The binder covers a patch of strands and loops on a TfoX N-terminal domain-containing protein from a Cytophagales bacterium. Aromatic and methionine side chains lie among lysines and arginines there, and loops near both ends of the target chain complete the surface. All structures and binding changes here are computed, with each variant judged on its modelled interface and none measured.

Target: MAKDPSTIPPEKIALYQKLLATDDRLEMKGKKFRYTSLNGHMFTYLDPTGTLGIRMSKEDQKAFGEQYGSEPFIQYNSVMRDYVKVPAGLFEDTETLAPWLQKSYEHIASLKPKPTTKKKN

Starting binder, a 90-residue minibinder: SKILESILNFVMNLSEDEMAAIMDKLYEKYGKDPKEAMKEAGISDEQMEKIMDELSKMIEEEMGDEATDMQKPFFMFLGLLYIAIQLKNQ

The predicted pose of the binder on its target:
């Protein structure tokens, strides 16, 4: 039987919940994978294997890569160009990672909202 | 491949929030990754690479650098799911 990709490792879900709890504005969505979004823009993504990606400005991507590595965040063989892949060690370090998430949120908040179909675009 | 072109057009009209929600529900409904379903149907690793390359070329030709980060993986997911369903119906 093929592995069920819907089962995110519980310890990764706990780390993700801890990270998101650093900011009251964040709401975890999804079930088989988890994500956050603002105004129609997804900006964090926890895939079924427990790998975390965070969308950042180009400037912050560069700074992040210089400190923590530049491995691409890949989903279905597609590079998610604006996302950094969070190394497992950093994912375990909520205090260090939370400021990067904060900058990500502010970057996403600066973008033009992309309404959903429910908002009758 | 009119169906794949229709899927591509569908993807182009969604927000990332909508794409994520749809992908999550389809994952739940079908219970497995489309890539795994295709492998169970007998698609070799080599055939899989060719299929994924063809799908990637379709979205690159249509959108190029304008594709949002979720559009490509979502199109790949839907394209593979469609093909897996077609193989099951054979």

Each step makes one or more replacements in the parent, the best design so far.

## Step 1: position 32

What does K to G at position 32 do? Predicted binding stays about the same. The lysine, in a binder loop, only grazes the target's P5, and glycine similarly grazes S6. The long side chain seems to contribute little, and the parent is unchanged.

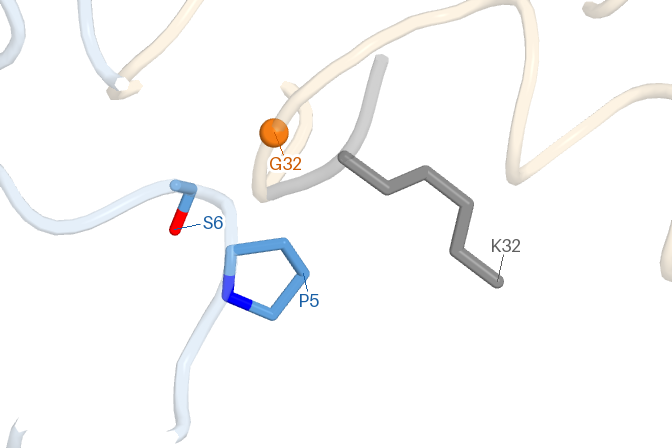
K to G at position 32 near target P5 and S6, with the old side chain gray, the new one orange and target residues blue. In every panel, a dashed line is a polar contact in that particular model; only those that persist from model to model count as bonds in the text.

## Step 2: position 70

How does M to F at position 70 fare? It makes no appreciable difference to predicted binding. In helix 5, methionine rests against the target's M42 and Y45; phenylalanine does too, and also reaches M80. Either hydrophobic side chain appears to suit this patch, and methionine stays.

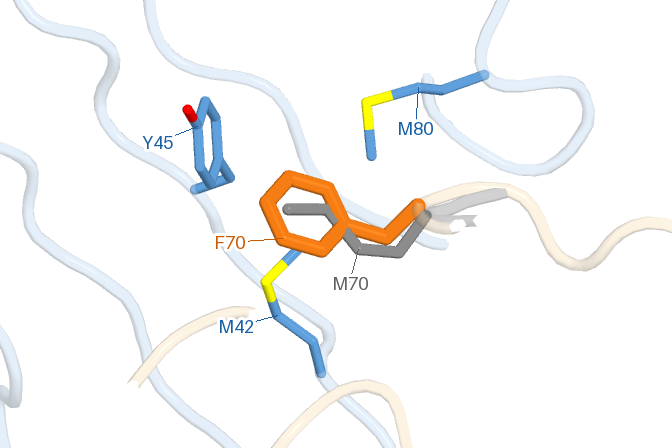
M to F at position 70, with target M42, Y45 and M80.

## Step 3: position 14

What follows from L to D at position 14? The replacement is predicted to weaken binding and is dropped. This loop leucine has no lasting target contact. Aspartate adds a hydrogen bond to the target's T117, while the binder's D17 stops packing against target G40. Leucine may support the loop's shape in a way the new bond cannot repay.

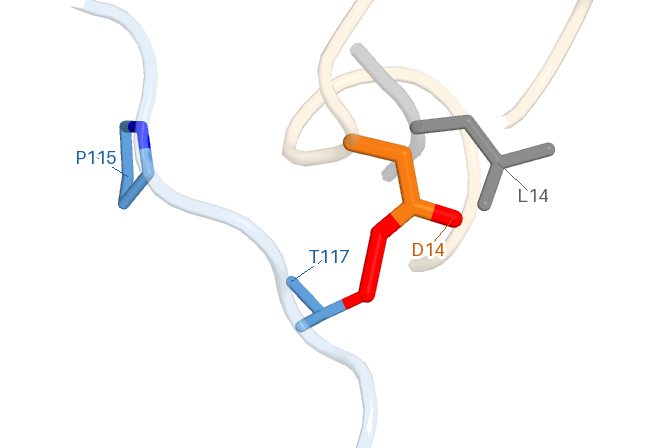
L to D at position 14, with target P115 and T117.

## Step 4: position 18

And E to Y at position 18? Binding is predicted to weaken. From helix 2, glutamate lies against the target's T116 and T117 and hydrogen-bonds to both the backbone and side chain of T117. Tyrosine holds no persistent contact, and the binder's D65 also loses its salt bridge to target R81. A flexible carboxylate probably fits this polar loop better than a bulky ring, so glutamate remains.

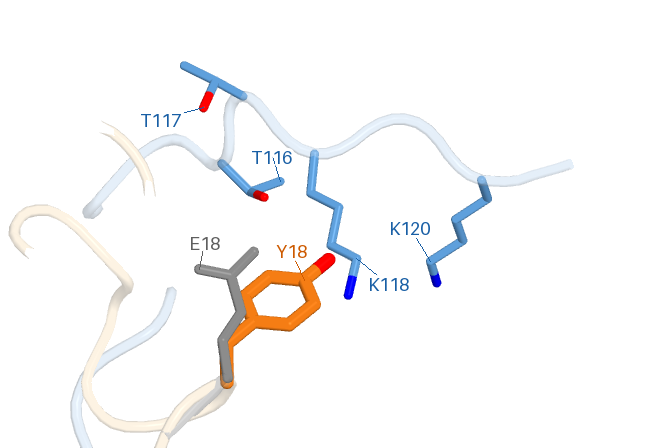
E to Y at position 18, with target T116, T117, K118 and K120.

## Step 5: position 27

What happens with Y to W at position 27? This is predicted to strengthen binding. The helix 2 tyrosine packs against the target's P5, K32 and P48 and hydrogen-bonds to Y76. Tryptophan keeps K32 and P48, adds packing with S6, F33 and Y76, and hydrogen-bonds to S6 instead. The binder's E36 takes over contact with target P5. The broader ring plausibly fills this largely nonpolar site more fully, and the variant becomes the parent.

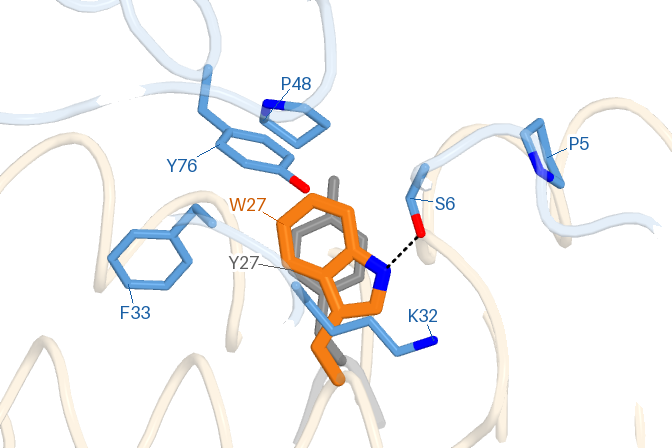
Y to W at position 27, with target P5, S6, K32, F33, P48 and Y76.

## Step 6: positions 17 and 20

What comes of D to T at position 17 with A to F at position 20? The pair is predicted to weaken binding sharply and is discarded. Both sit in helix 2. Aspartate forms a salt bridge with the target's K29 and hydrogen bonds with S37 and G40, whereas threonine merely brushes Y35. Phenylalanine extends alanine's packing on target F33 and Y35 to M42 and Y45. Lost polar bonds, crowding by the ring, or both could be responsible.

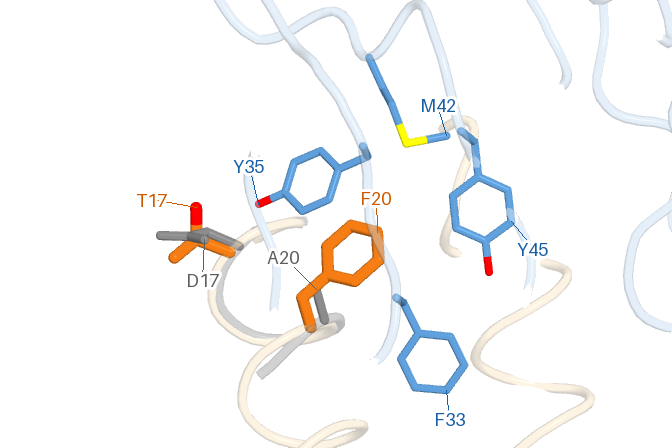
D to T at position 17 and A to F at position 20, with target F33, Y35, M42 and Y45 and the old binder overlaid on the new pose.

## Step 7: position 15

How does S to N at position 15 turn out? The model predicts that it strengthens binding. Serine, in the loop before helix 2, scarcely reaches the target's G40 and K114. Asparagine packs against both and hydrogen-bonds to the backbone of K114 and P115. Its longer polar side chain seems to span the gap, even though the binder's W27 loses its bond to target S6. N15 is carried forward.

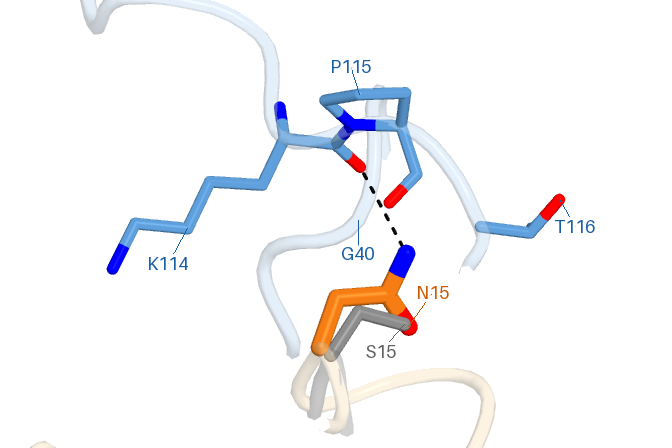
S to N at position 15, with target G40, K114, P115 and T116.

## Step 8: positions 52 and 72

What about M to Y at position 52 with K to R at position 72? Together they are predicted to strengthen binding, and both enter the parent. In helix 4, tyrosine packs against the target's Y76 and N77, as methionine does. In helix 5, lysine skims target S78, while arginine sits near the like-charged R81, hardly an obvious benefit. The binder's P73 gains packing with target Y76 and M80. A better fit around this loop may explain the gain, but neither replacement can be credited alone.

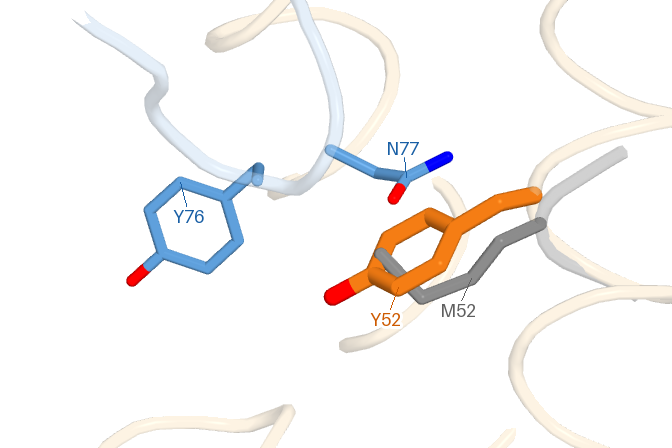
M to Y at position 52, with target Y76 and N77.

## Step 9: positions 24 and 70

Where do D to E at position 24 and M to E at position 70 lead? They are predicted to weaken binding, so the parent stands. At 24, in helix 2, glutamate preserves the hydrogen bonds to the backbone of target K31 and K32, but its packing shifts from G30 and K31 to K31 and K32. At 70, glutamate gives up target Y45 and hydrogen-bonds to Y83, placing charge beside the nonpolar M42. The binder's N15 also loses its bonds to the target backbone. Either replacement could be the cause.

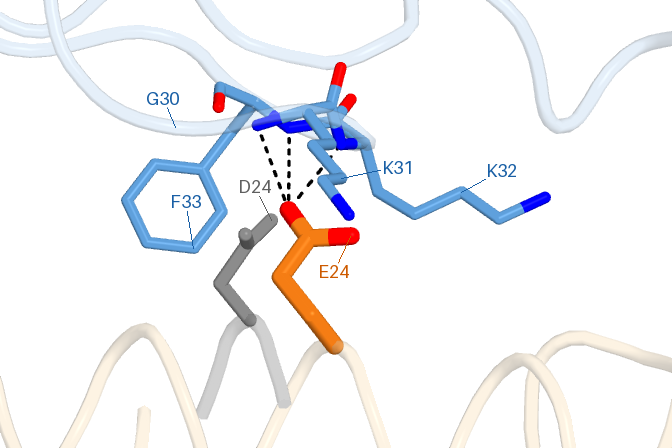
D to E at position 24, with target G30, K31, K32 and F33.

## Step 10: positions 21 and 73

What results from A to E at position 21 with P to A at position 73? Predicted binding holds roughly steady, and neither is kept. Position 21, in helix 2, only brushes the target's Y35 with either side chain. In helix 5, proline packs against target Q75, Y76, S78 and M80, while alanine makes only faint contact with that loop. Proline's close packing appears dispensable in this pairing.

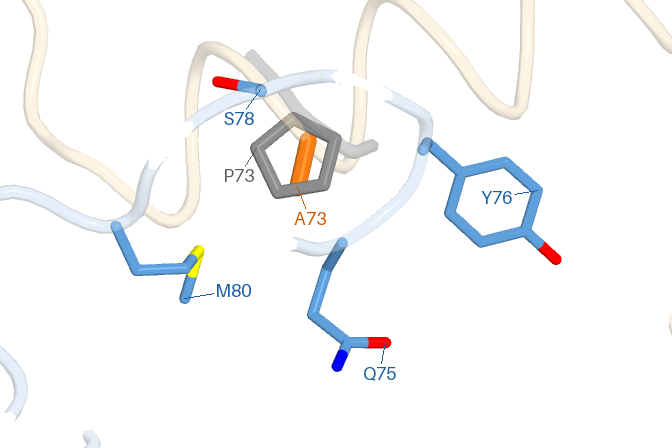
P to A at position 73, with target Q75, Y76, S78 and M80.

## Step 11: position 34

What is the effect of P to K at position 34? It is predicted to weaken binding greatly and is set aside. Both side chains only graze the target's Y76, so direct contact does not explain the drop. The neighboring binder residue D33 loses its hydrogen bond to Y76, suggesting that the rigid proline, early in helix 3, helps position the preceding loop.

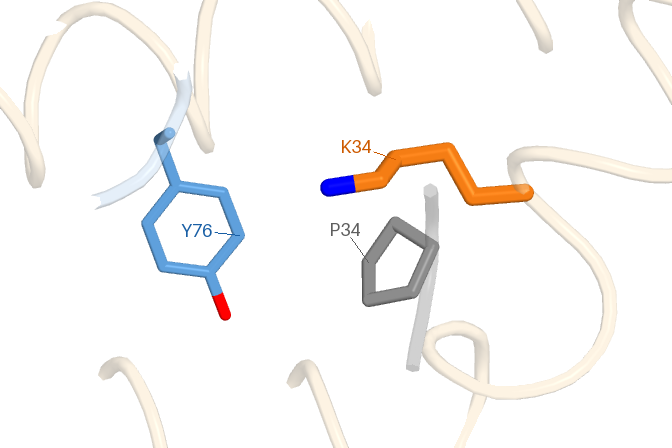
P to K at position 34, with target Y76.

## Step 12: positions 20 and 24

How do A to M at position 20 and D to E at position 24 fare together? The prediction is that they weaken binding, and the parent stays. Methionine retains alanine's contacts with target F33 and Y35 and reaches M42 and Y45. Glutamate adds contacts with target F33 but again leaves G30. E24 is common to this step and step 9, hinting that the shorter aspartate fits better, though neither step isolates it.

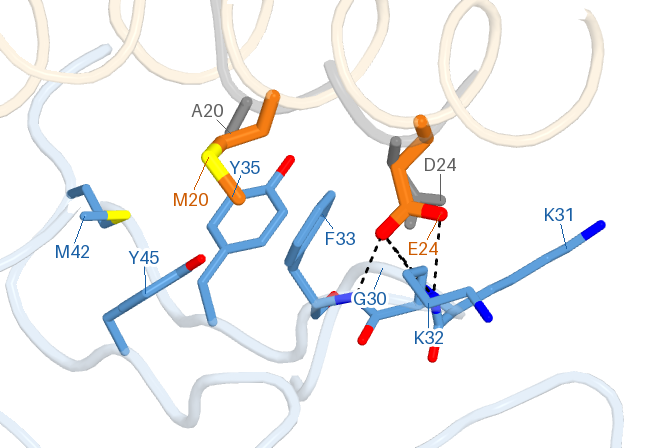
A to M at position 20 and D to E at position 24, with target G30, K31, K32, F33, Y35, M42 and Y45.

## Step 13: position 73

What does P to A at position 73 do alone? Predicted binding is essentially unchanged. Proline's packing against the target's Q75, Y76, S78 and M80 fades to light touches with alanine. As step 10 suggests, those contacts seem to add little. The parent retains proline.

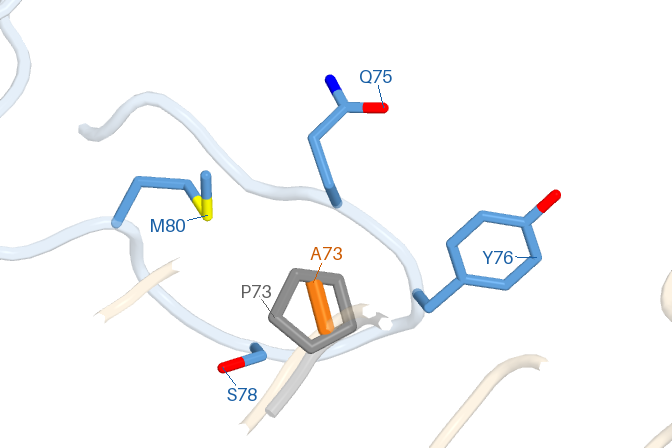
P to A at position 73 on its own, with target Q75, Y76, S78 and M80.

## Step 14: position 80

And L to E at position 80? Binding is predicted to weaken by a wide margin, so leucine stays. This helix 5 residue has only a glancing contact with the target's Y76, and glutamate has no stable one. So small a loss hardly accounts for the result. Leucine may instead support the binder's hydrophobic core, where a charge would be costly.

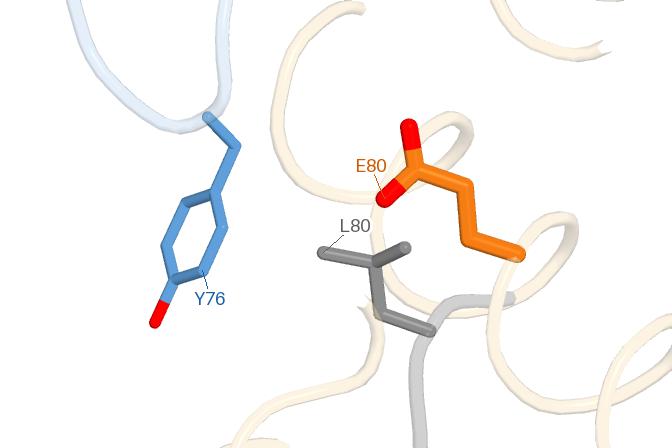
L to E at position 80, with target Y76.

## Step 15: positions 16 and 20

What happens with E to D at position 16 and A to M at position 20? Predicted binding stays about level, and neither is adopted. In helix 2, aspartate keeps glutamate's hydrogen bonds to the backbone of target G40 and M42 and packs against H41 and M42, but lacks the salt bridge to R55. Methionine again extends to target M42 and Y45. Its tolerance here points further toward E24 as the trouble in step 12, although the present replacements could offset each other.

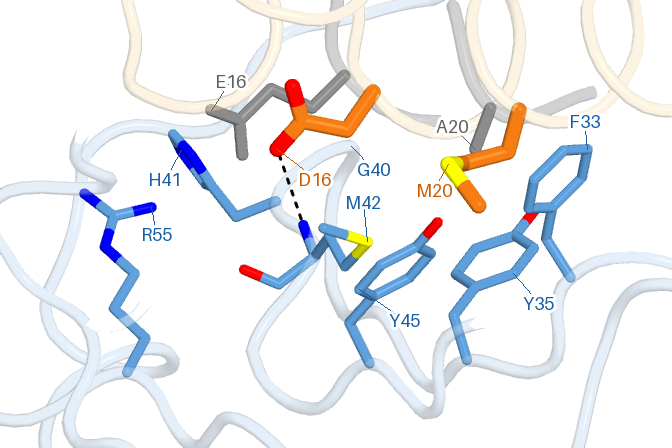
E to D at position 16 and A to M at position 20, with target F33, Y35, G40, H41, M42, Y45 and R55.

## Step 16: position 10

What does F to R at position 10 bring? There is no clear change in predicted binding, and the parent stands. Neither side chain keeps a target contact from this helix 1 position. The salt bridge between binder E16 and target R55 disappears, as in steps 13 and 15, so its loss alone probably does not explain the declines in steps 6, 11, 12 and 14.

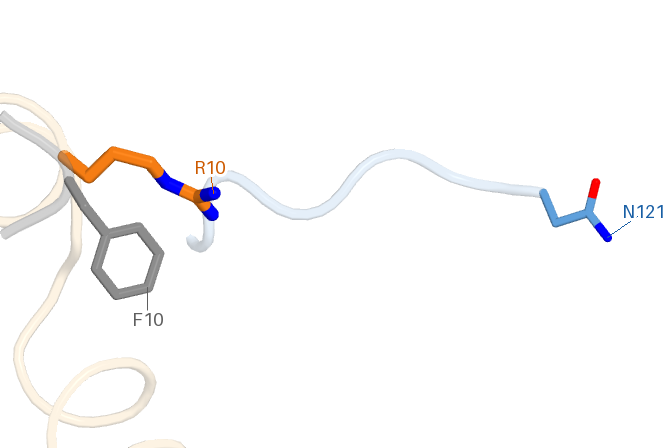
F to R at position 10, with target N121.

## What this target wants

The best design is the parent from step 8, carrying N15, W27, Y52 and R72. It is predicted to bind far more strongly than the starting binder, with a confidently modelled interface.

Its sequence: SKILESILNFVMNLNEDEMAAIMDKLWEKYGKDPKEAMKEAGISDEQMEKIYDELSKMIEEEMGDEATDMQRPFFMFLGLLYIAIQLKNQ

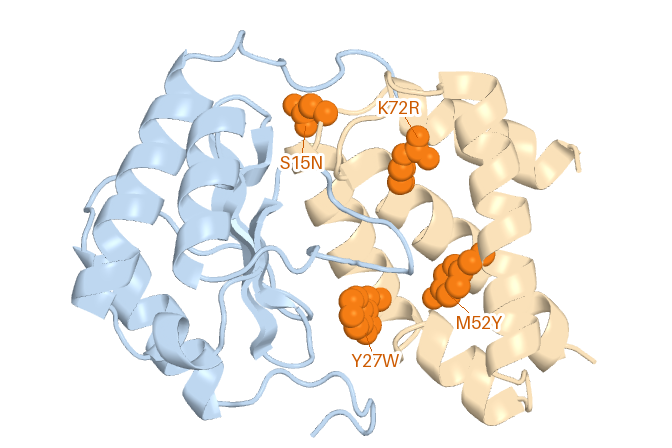
The final complex, with the target pale blue, the binder pale orange and the side chains that differ from the start as orange spheres.

The predictions favor an interface carried by helix 2 and the loop before it: a large aromatic at 27 against the target's K32, F33 and P48, asparagine at 15 for the backbone of K114 and P115, and glutamate at 18 for T117. Less certainly, since the evidence comes from paired replacements, they favor aspartates at 17 and 24, facing target K29 and the K31–K32 backbone.

Around the target's Y76, the favored design has Y52, paired with R72, along with hydrophobic binder residues M23, M76 and F77, which are never varied. Position 70 accepts methionine or phenylalanine against target M42 and Y45, and binder positions 10, 32 and 73 tolerate the replacements tried.

The predictions argue against tyrosine at 18, against combining T17 with F20, and against putting charged residues in place of the binder's L14, P34 or L80, which appear to matter despite making little or no contact with the target.